# Fitting a minibinder to a bacterial DUF4822 protein

A phenylalanine on one strand of the target lies at the heart of this site, with side chains from two of the binder's helices gathered around it. The target is a bacterial DUF4822 domain-containing protein, and the binder is a 71-residue minibinder. Every structure and binding effect described here is inferred by computation, not observed in an experiment.

Target sequence: MKLKPIVAAVFALSTMMAFTAQANSTAKVEASAAVAKKLNAYEDIMVDKIWVTTEALDQDKKNVDPTNENVANFFGLAEYYPDGTFKMTTLDGKPKMQGDWSFSDDGKSRSITAKNDKGEVLFTRVVENVTVTPEEYTYRIYPAQDDKTKYFDIVHQVKK

Starting binder: QPKFSPEEKKARFEQLMKVARDVKDEKNKKKAIKFISKVFNRFKADPGSVSSKELQDLEHEAMNYYFNPGP

Predicted starting complex, target first:
């Protein structure tokens, strides 16, 4: 249950207008008032890079066609900034999403807070990190949140 | 297993629609609006016809396939 990527989305969608905004307001006030965000060791791996989704693997470690509807929306480019913001684009460079990001202290999860162009919170999403290294970032998604036996690993590499 | 009140279900549907309308890719926006609206219209006609689990599954599917949660 602690690996449900939708827990943050379901929780955030129900309470995003009040709960997520309150958490974000507290964090934003602290960041804007004092000091640039201090990154943990796992977050340090992510910054100053362009991450490209290079493949998706199923639970049997077989490559999944990038056009498969279960994985297609995860292909793109991501940049994570030291100030706690992120930007995501399509593989051909069109804007997809932006907002705030963090990793848990143990590096096992990524949290994002998606925001629209007005800075309003749209949703929060938490995913399970599988691999966090200087060369590869991989997280896991589940097509059905109550079936952990079927999943896709979304593999990213650093764009050269 | 959470059981949402009809008021909470309505608020969740309204938030899903807000997010769907803000999707930048027009093809995905149209799909998201259509997908969510079909279930939301059934809820409006008969609130008991949409369980809390069905709503949670809808939210999960929207996050994976319509709201562009990746890379």
């Amino acid at each position: 249950m602690k690996l449900k990527p939708i827990v943050a989305a379901v929780f955030a969608l129900s309470t995003m207008m009040a709960f997520t905004a309150q958490a974000n307001s507290t964090a934003k006030v602290e960041a804007s008032a004092a000091v640039a965000k201090k990154l943990n060791a796992y977050e340090d791996i992510m910054v100053d890079k362009i991450w490209v989704t290079t493949e998706a693997l199923d639970q049997d470690k077989k490559n999944v066609d990038p056009t498969n509807e279960n994985v297609a929306n995860f292909f793109g480019l991501a940049e994570y900034y030291p100030d706690g913001t992120f930007k995501m684009t399509t593989l051909d460079g069109k804007p997809k999403m932006q907002g705030d990001w963090s990793f848990s202290d143990d590096g096992k999860s990524r949290s994002i807070t998606a925001k629209n162009d007005k800075g309003e919170v749209l949703f929060t999403r938490v995913v399970e990190n599988v691999t966090v290294t200087p060369e590869e970032y991989t997280y896991r998604i589940y097509p059905a949140q109550d079936d952990k036996t079927k999943y896709f690993d979304i593999v990213h590499q650093v764009k050269k | 297993q959470p059981k949402f009140s009809p008021e909470e279900k309505k608020a969740r549907f309204e938030q899903l629609m807000k997010v769907a309308r803000d999707v930048k890719d027009e093809k995905n926006k149209k799909k998201a609006i259509k997908f969510i609206s079909k279930v939301f219209n059934r809820f409006k006609a008969d609130p008991g016809s949409v369980s809390s689990k069905e709503l949670q599954d809808l939210e999960h599917e929207a996050m994976n396939y319509y709201f562009n949660p990746g890379p």

That phenylalanine is target F123. Binder V19, on helix 1, packs against it and neighbouring target L122, while binder M63 and F67 reach it from helix 3. Binder H60 meets the target loop around Y142 to Q145, and the binder's tail ends with P71 against target G76, L77, A78 and M88.

Each design mutates the template, meaning the best binder so far, and is compared with it. Mutations always refer to the binder.

## The end of helix 3 and the tail

Y66H leaves predicted affinity about the same. The tyrosine, near the end of helix 3, only grazes target N73, and histidine makes no lasting contact, so there seems to be little to lose at the interface. The template stays.

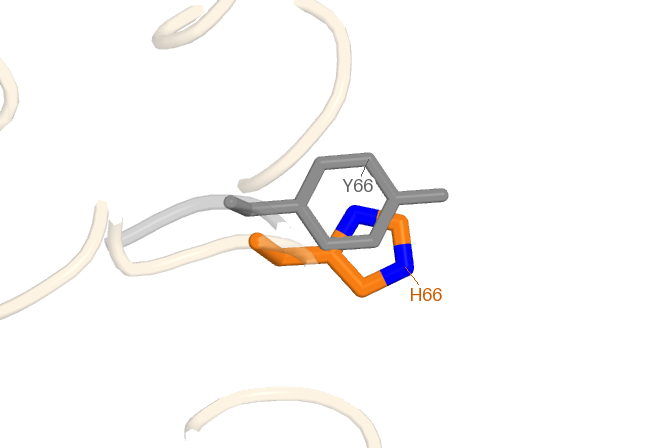
Y66H, with the old side chain in gray and the new in orange; target residues, blue in these close-ups, are too distant to appear here. Dashes in these pictures mark polar contacts in a single prediction; the text follows the consensus of the predictions, so the two can differ.

Combining N64F with P71E also makes no appreciable difference to predicted binding, and neither is kept. Binder N64 gives up hydrogen bonds to target R125 and the Y142 backbone, while its replacement packs against target N70, F74 and I141 to P143. At the tail's tip, glutamate loses proline's packing on target L77 and A78 but forms a salt bridge with target K96. Gains and losses may cancel.

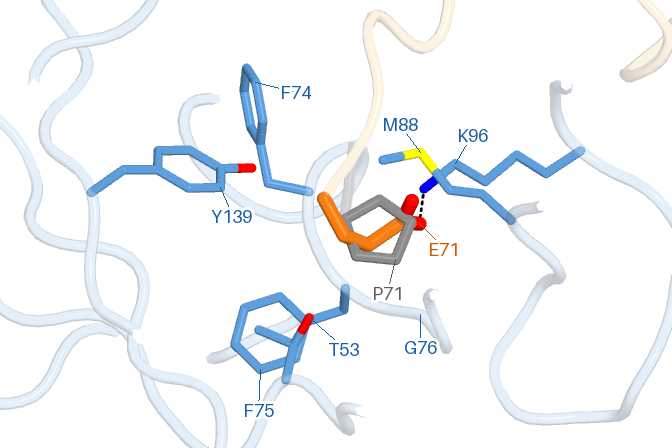
P71E among target residues including F74, G76, M88, K96 and Y139.

With E8D and Y66Q, predicted affinity falls, so the pair is dropped. Neither position holds a steady target contact, yet binder M63 loses its packing on target F123. The effect may be indirect: aspartate is a poorer helix former than glutamate, and glutamine lacks the ring that could help support the end of helix 3.

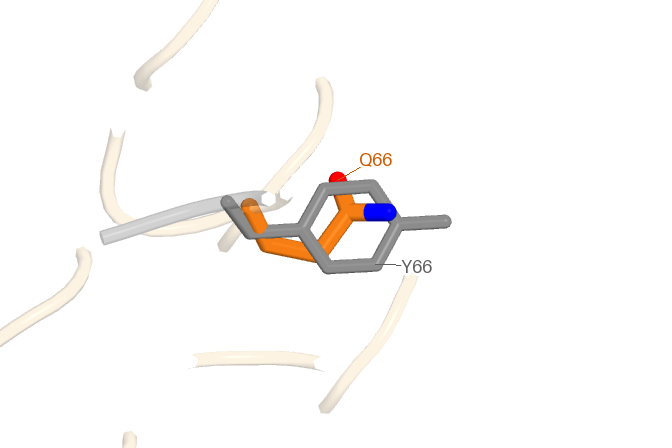
Y66Q, with no target residue near enough to be drawn.

## The helices and their edges

H60N is predicted to bind far worse and is discarded. Histidine on helix 3 hydrogen-bonds to the backbone of target Y142 and P143 and packs against A144 and Q145. Asparagine retains only the Q145 packing. It can form hydrogen bonds too, but is probably too short to reach the same partners.

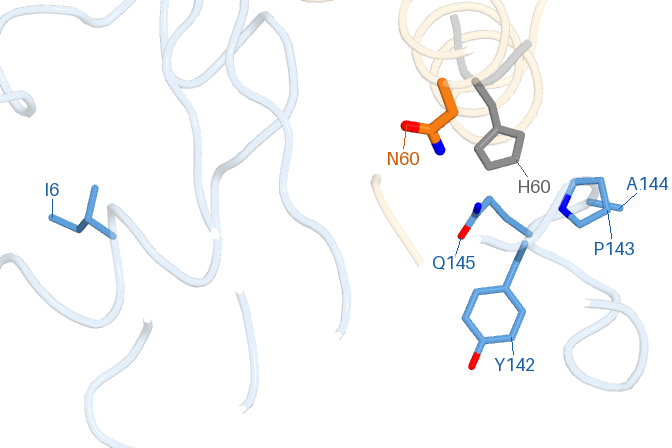
H60N beside target Y142, P143, A144 and Q145.

The pair R12L and Y66I is expected to hurt binding, and the template stands. Position 12, on helix 1, has no steady target contact with either side chain, and isoleucine skims target N73 just as tyrosine does. Binder M63 loses its packing on target R125, but the mutated residues' own contacts do not explain the decline.

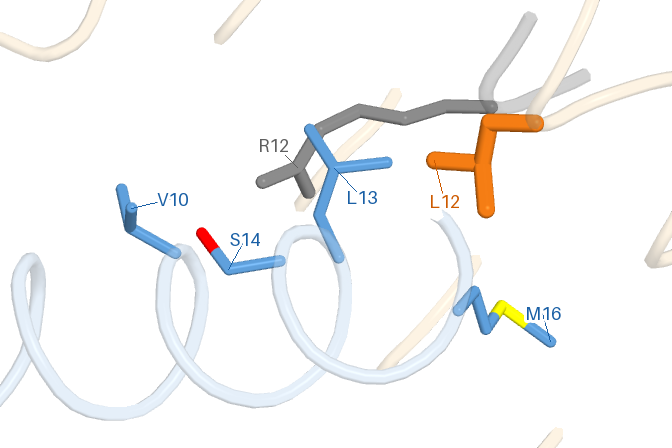
R12L near target V10, L13, S14 and M16.

K18E together with P69L has no clear effect on predicted affinity and is not adopted. Reversing the charge on helix 1 removes the salt bridge to target E120. In the tail, leucine keeps proline's contact with target R125 and exchanges target F74 for F123. Either the salt bridge contributes little or the new packing compensates for it.

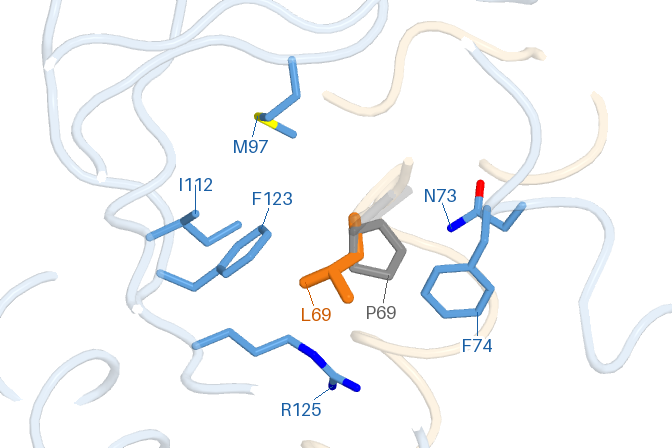
P69L with target F74, M97, I112, F123 and R125 among its neighbours.

When E59P joins N68E, predicted affinity falls sharply, and both are set aside. In the template, binder E59 brushes target L13 and binder N68 packs on target K96. The new design has no reliable modelled placement, so its contacts cannot be read. Proline lacks the backbone NH that a helix needs and could disrupt helix 3, although N68E may share the responsibility.

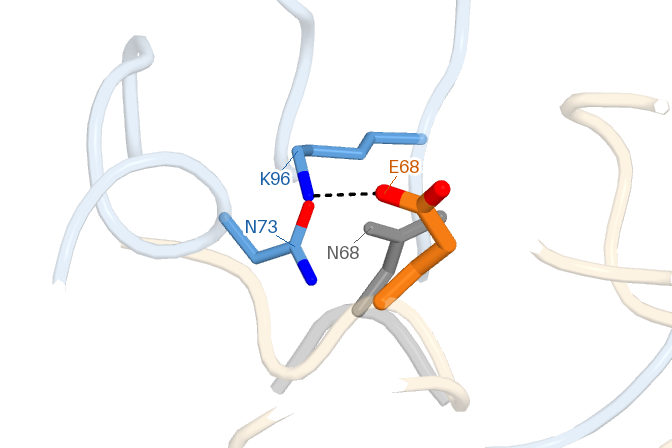
N68E near target N73 and K96.

D57N is predicted to bind about as well as the template, which is retained. A glancing contact from helix 3 to target Q145 becomes a hydrogen bond. At an interface edge, such a bond may merely replace one with water.

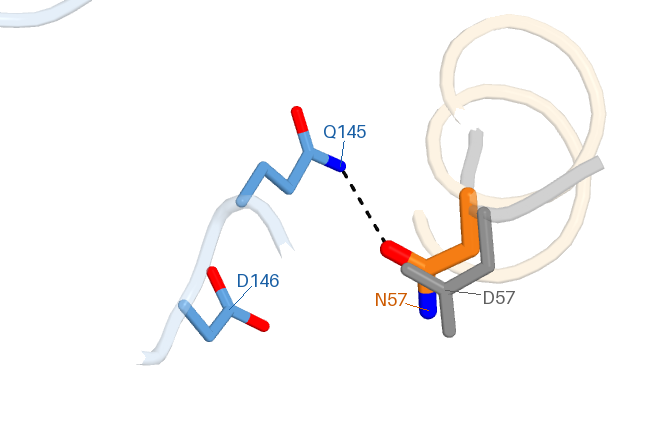
D57N beside target Q145 and D146.

## The turn into the tail

With A11D and N68G, predicted affinity rises, and this design becomes the template. Position 11, on helix 1, makes no steady target contact before or after. Glycine at the start of the tail gives up asparagine's packing on target K96, but binder K24 now packs there, and binder P69 gains target F123. Glycine may free both space and backbone angles for the tail to settle, though its effect is not separated from that of A11D.

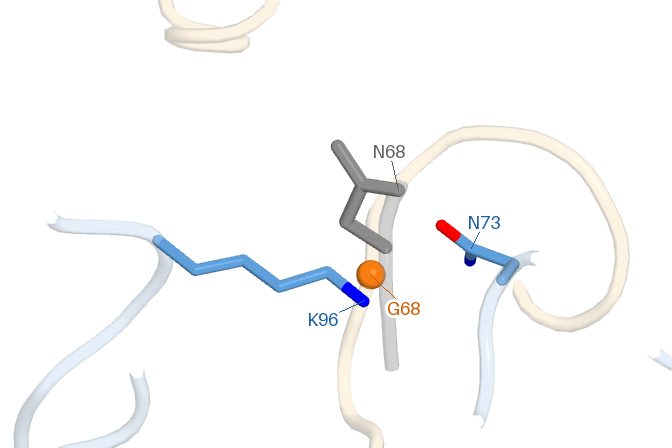
N68G next to target N73 and K96.

K53Q plus G70N is expected to hurt binding badly and goes no further. Glutamine on helix 3 loses lysine's salt bridge to target D146. In the tail, asparagine replaces glycine's backbone hydrogen bond to target K96 with bonds to target N73 and Y139, and packs on target F74 and M97. The binder shifts, with P69 leaving target F123 and P71 leaving target L77 and A78. The new contacts may come at the expense of the tail's overall fit.

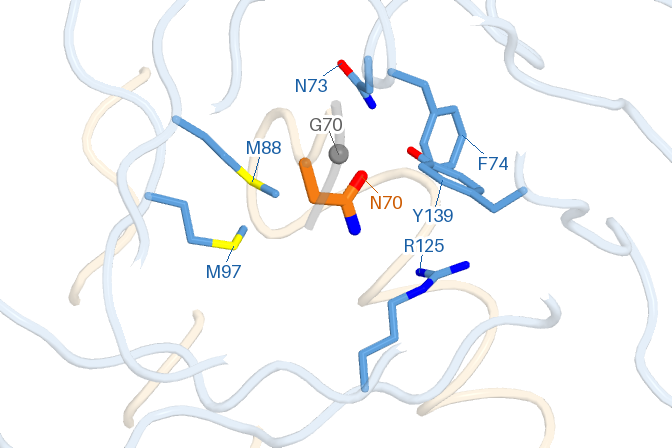
G70N surrounded by target N73, F74, M88, M97, R125 and Y139.

## Around target L122 and F123

The design carrying R12K and V19F is predicted to bind much worse and is rejected. Lysine picks up packing on target A12, and phenylalanine contacts target L122 and F123, as valine does. However, binder Q15 loses its hydrogen bond to the target L122 backbone, and binder Y65 loses its bond to target N70. The larger ring may crowd helix 1 out of position without finding new partners.

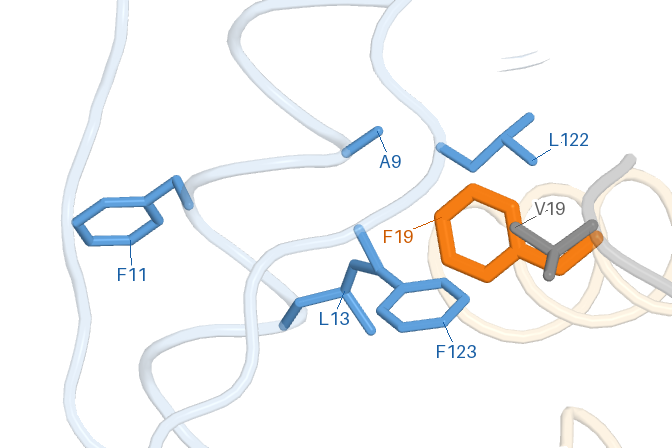
V19F near target F11, L13, L122 and F123.

F67Y lowers predicted affinity, so phenylalanine stays at the end of helix 3. Both rings pack on target F123, but with tyrosine the binder shifts. Despite some new contacts, binder P69 loses target F123 and binder G70 loses its bond to target K96. Accommodating the added hydroxyl apparently unsettles the tail.

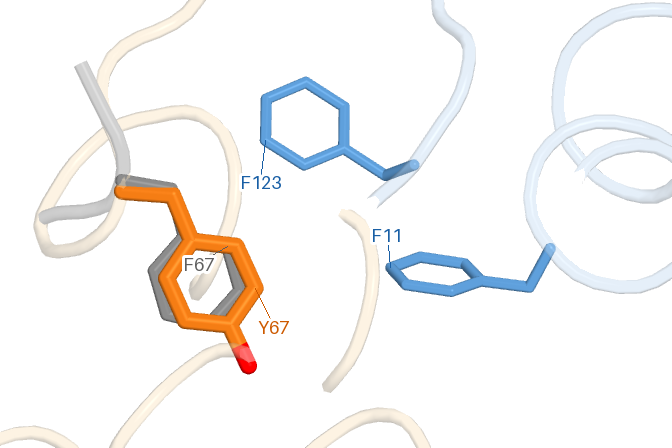
F67Y beside target F11 and F123.

D22N is predicted to bind better and is carried into the template. Aspartate on helix 1 only brushes target N116 and L122 at this stage, whereas asparagine packs on L122. The two are nearly the same size, so charge is the likely explanation. A neutral amide should sit more easily against leucine, in a region that also carries acidic target D117 and E120.

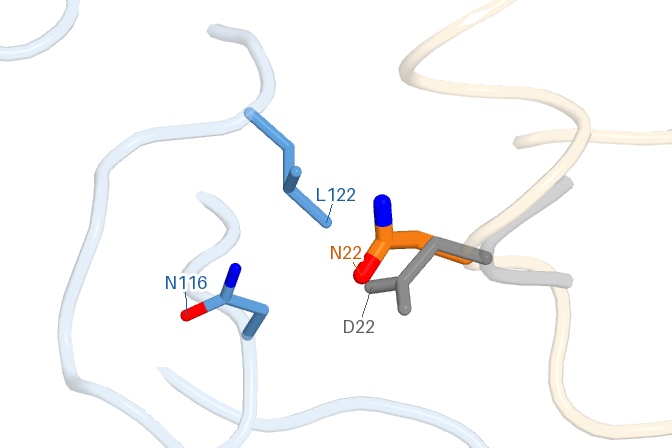
D22N next to target N116 and L122.

Predicted affinity falls with Q15F and Q56E, and neither is retained. Phenylalanine on helix 1 packs on target L122 and F123 but cannot make glutamine's hydrogen bond to the L122 backbone, and binder V19 loses its L122 packing. Glutamate on helix 3 gains a backbone hydrogen bond to target Q145, though it brings negative charge toward the loop bearing target D146. Either mutation could be responsible.

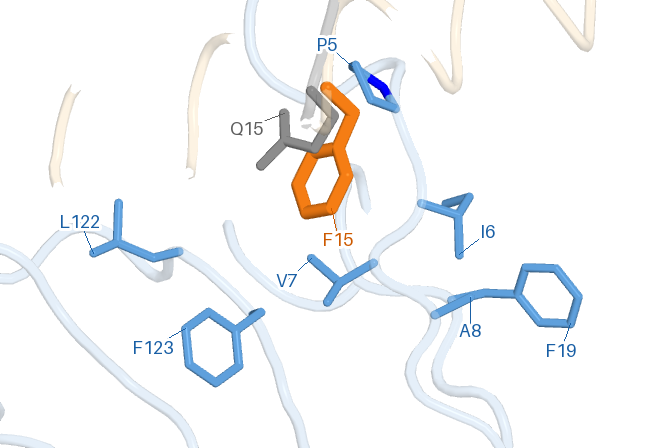
Q15F with target L122 and F123 and nearby I6, V7 and F19.

## The tail's tip and the face of helix 3

P71A brings a large fall in predicted affinity and is discarded. Alanine preserves the backbone hydrogen bonds to target R110 and Y139 and much of the packing, but no longer reaches target A78. Binder P69 also loses its backbone bond to target R110. Proline probably offers a fit and rigidity that a methyl group cannot. The earlier P71E design suggests that other interactions can compensate, although it also contains N64F.

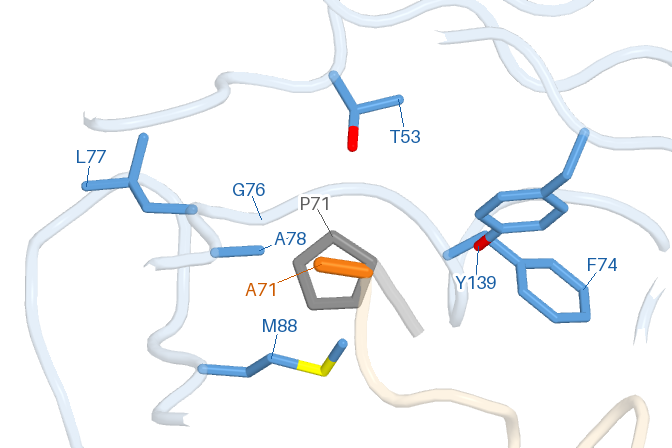
P71A among target residues including G76, L77, A78, M88 and Y139.

Together, H60F and M63F are expected to hurt greatly, leaving the template in place. Phenylalanine at 60 still packs along the target loop but cannot hydrogen-bond to the Y142 backbone. At 63, the ring keeps target F123, loses target M17, and trades packing on target R125 for a backbone hydrogen bond. Read alongside H60N, this suggests that position 60 needs both reach and polarity, though M63F may add its own cost.

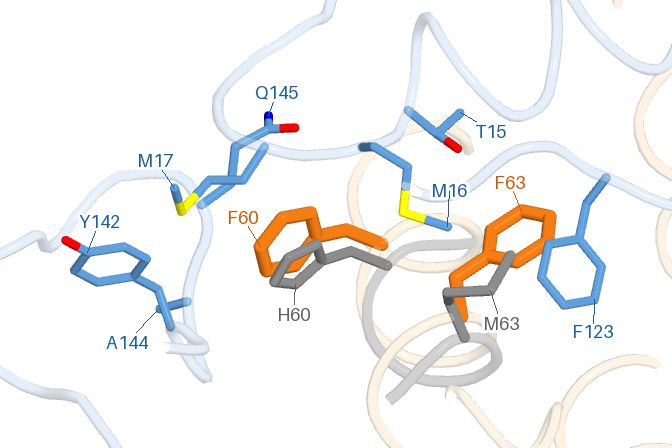
H60F and M63F facing target M17, F123, Y142, A144 and Q145.

Q56L with Y66F raises predicted affinity, making this design the new template. The contacts do not explain why: leucine loses glutamine's faint touch on target Q145, phenylalanine only grazes target N73, and binder P69 loses packing on target R125. Leucine favors helices and phenylalanine preserves an aromatic ring, so the benefit might lie within helix 3 itself. Neither mutation is tested alone.

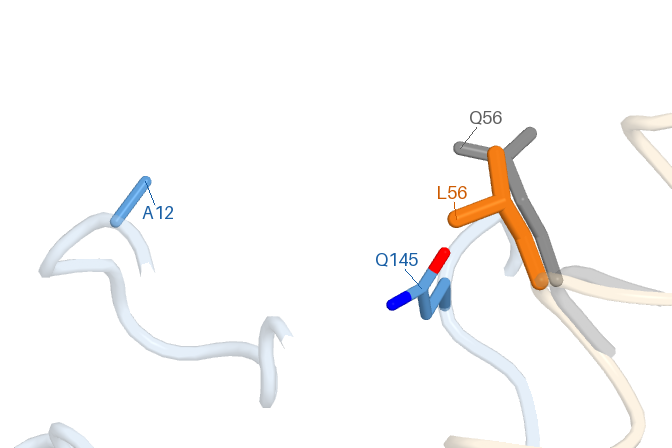
Q56L near target A12 and Q145.

## Helix 1 and the binder's loops

V19M and P71F yield a design predicted to bind worse, which is not kept. Methionine holds target F123 but loses L122. At the tip, phenylalanine retains packing only on target M88, and its backbone bonds to target H156 instead of Y139. The binder shifts and its G70 loses the bond to target K96. Both larger side chains seem to fit less well than those they replace.

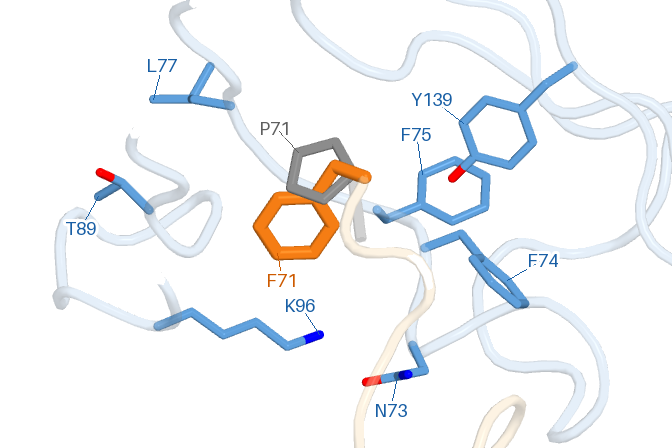
P71F near target F74, F75, L77, K96 and Y139.

With V19E and K24V, predicted affinity falls steeply, and the template is unchanged. Glutamate barely reaches target L122 and F123, a hydrophobic pair poorly suited to a charge. In the loop after helix 1, valine forfeits lysine's salt bridge to target D117, hydrogen bond to target Q98, and packing on target P95 and K96. The binder shifts, plausibly because neighbouring anchors are lost together.

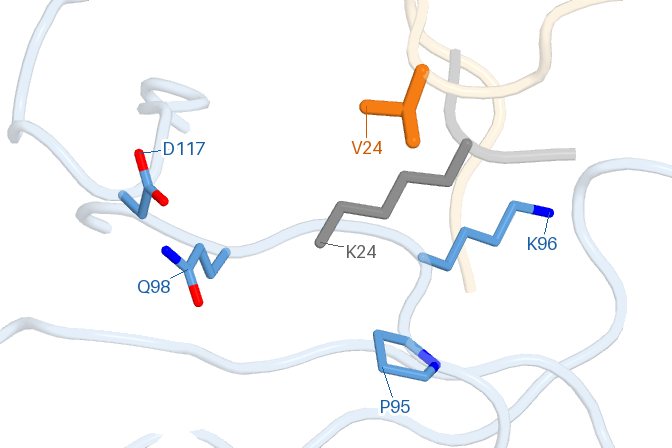
K24V beside target P95, K96, Q98 and D117.

## The whole interface

The best design carries A11D, D22N, Q56L, Y66F and N68G. It is predicted to bind far better than the starting binder, and its interface is modelled with confidence.

Final binder: QPKFSPEEKKDRFEQLMKVARNVKDEKNKKKAIKFISKVFNRFKADPGSVSSKELLDLEHEAMNYFFGPGP

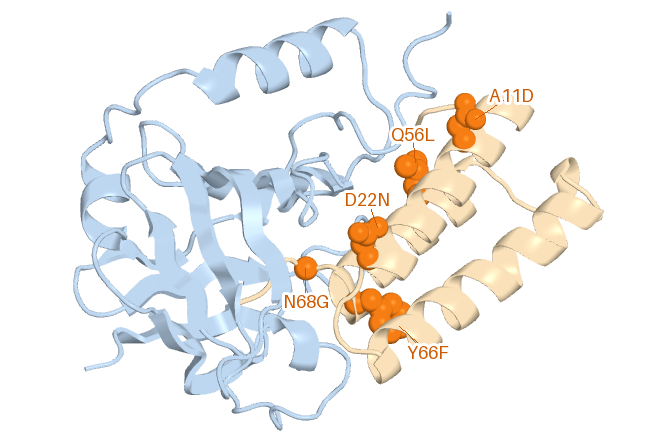
The final complex, with the target in pale blue, the binder in pale orange, and side chains that differ from the start as orange spheres.

## What this target wants

Around target L122 and F123, the predictions favor closely fitted hydrophobic side chains: binder V19, M63 and F67. Beside them, they favor binder Q15 for its hydrogen bond to the target backbone and neutral asparagine over aspartate at 22. A hydroxyl on the ring at 67 is disfavored, as are all the designs with a larger or charged residue at 19, although each has a second mutation.

On helix 3, the clearest predicted preference is for H60, which both packs against the target loop and bonds to the Y142 backbone. Binder K24 and K53 complement target D117 and D146, and designs lacking either fare much worse, again with another mutation present. Leucine at 56 and phenylalanine at 66 are favored as a pair, despite making little contact.

For the tail, the predictions favor G68, P69, G70 and P71, with the glycines making backbone hydrogen bonds and the prolines packing around target M88. Position 69 may also tolerate leucine. They argue against shrinking P71 to alanine, and more tentatively against a bulky ring there, a side chain at 70, or proline within helix 3. Across this site, preserving the fit of neighbouring residues is expected to matter more than adding a contact.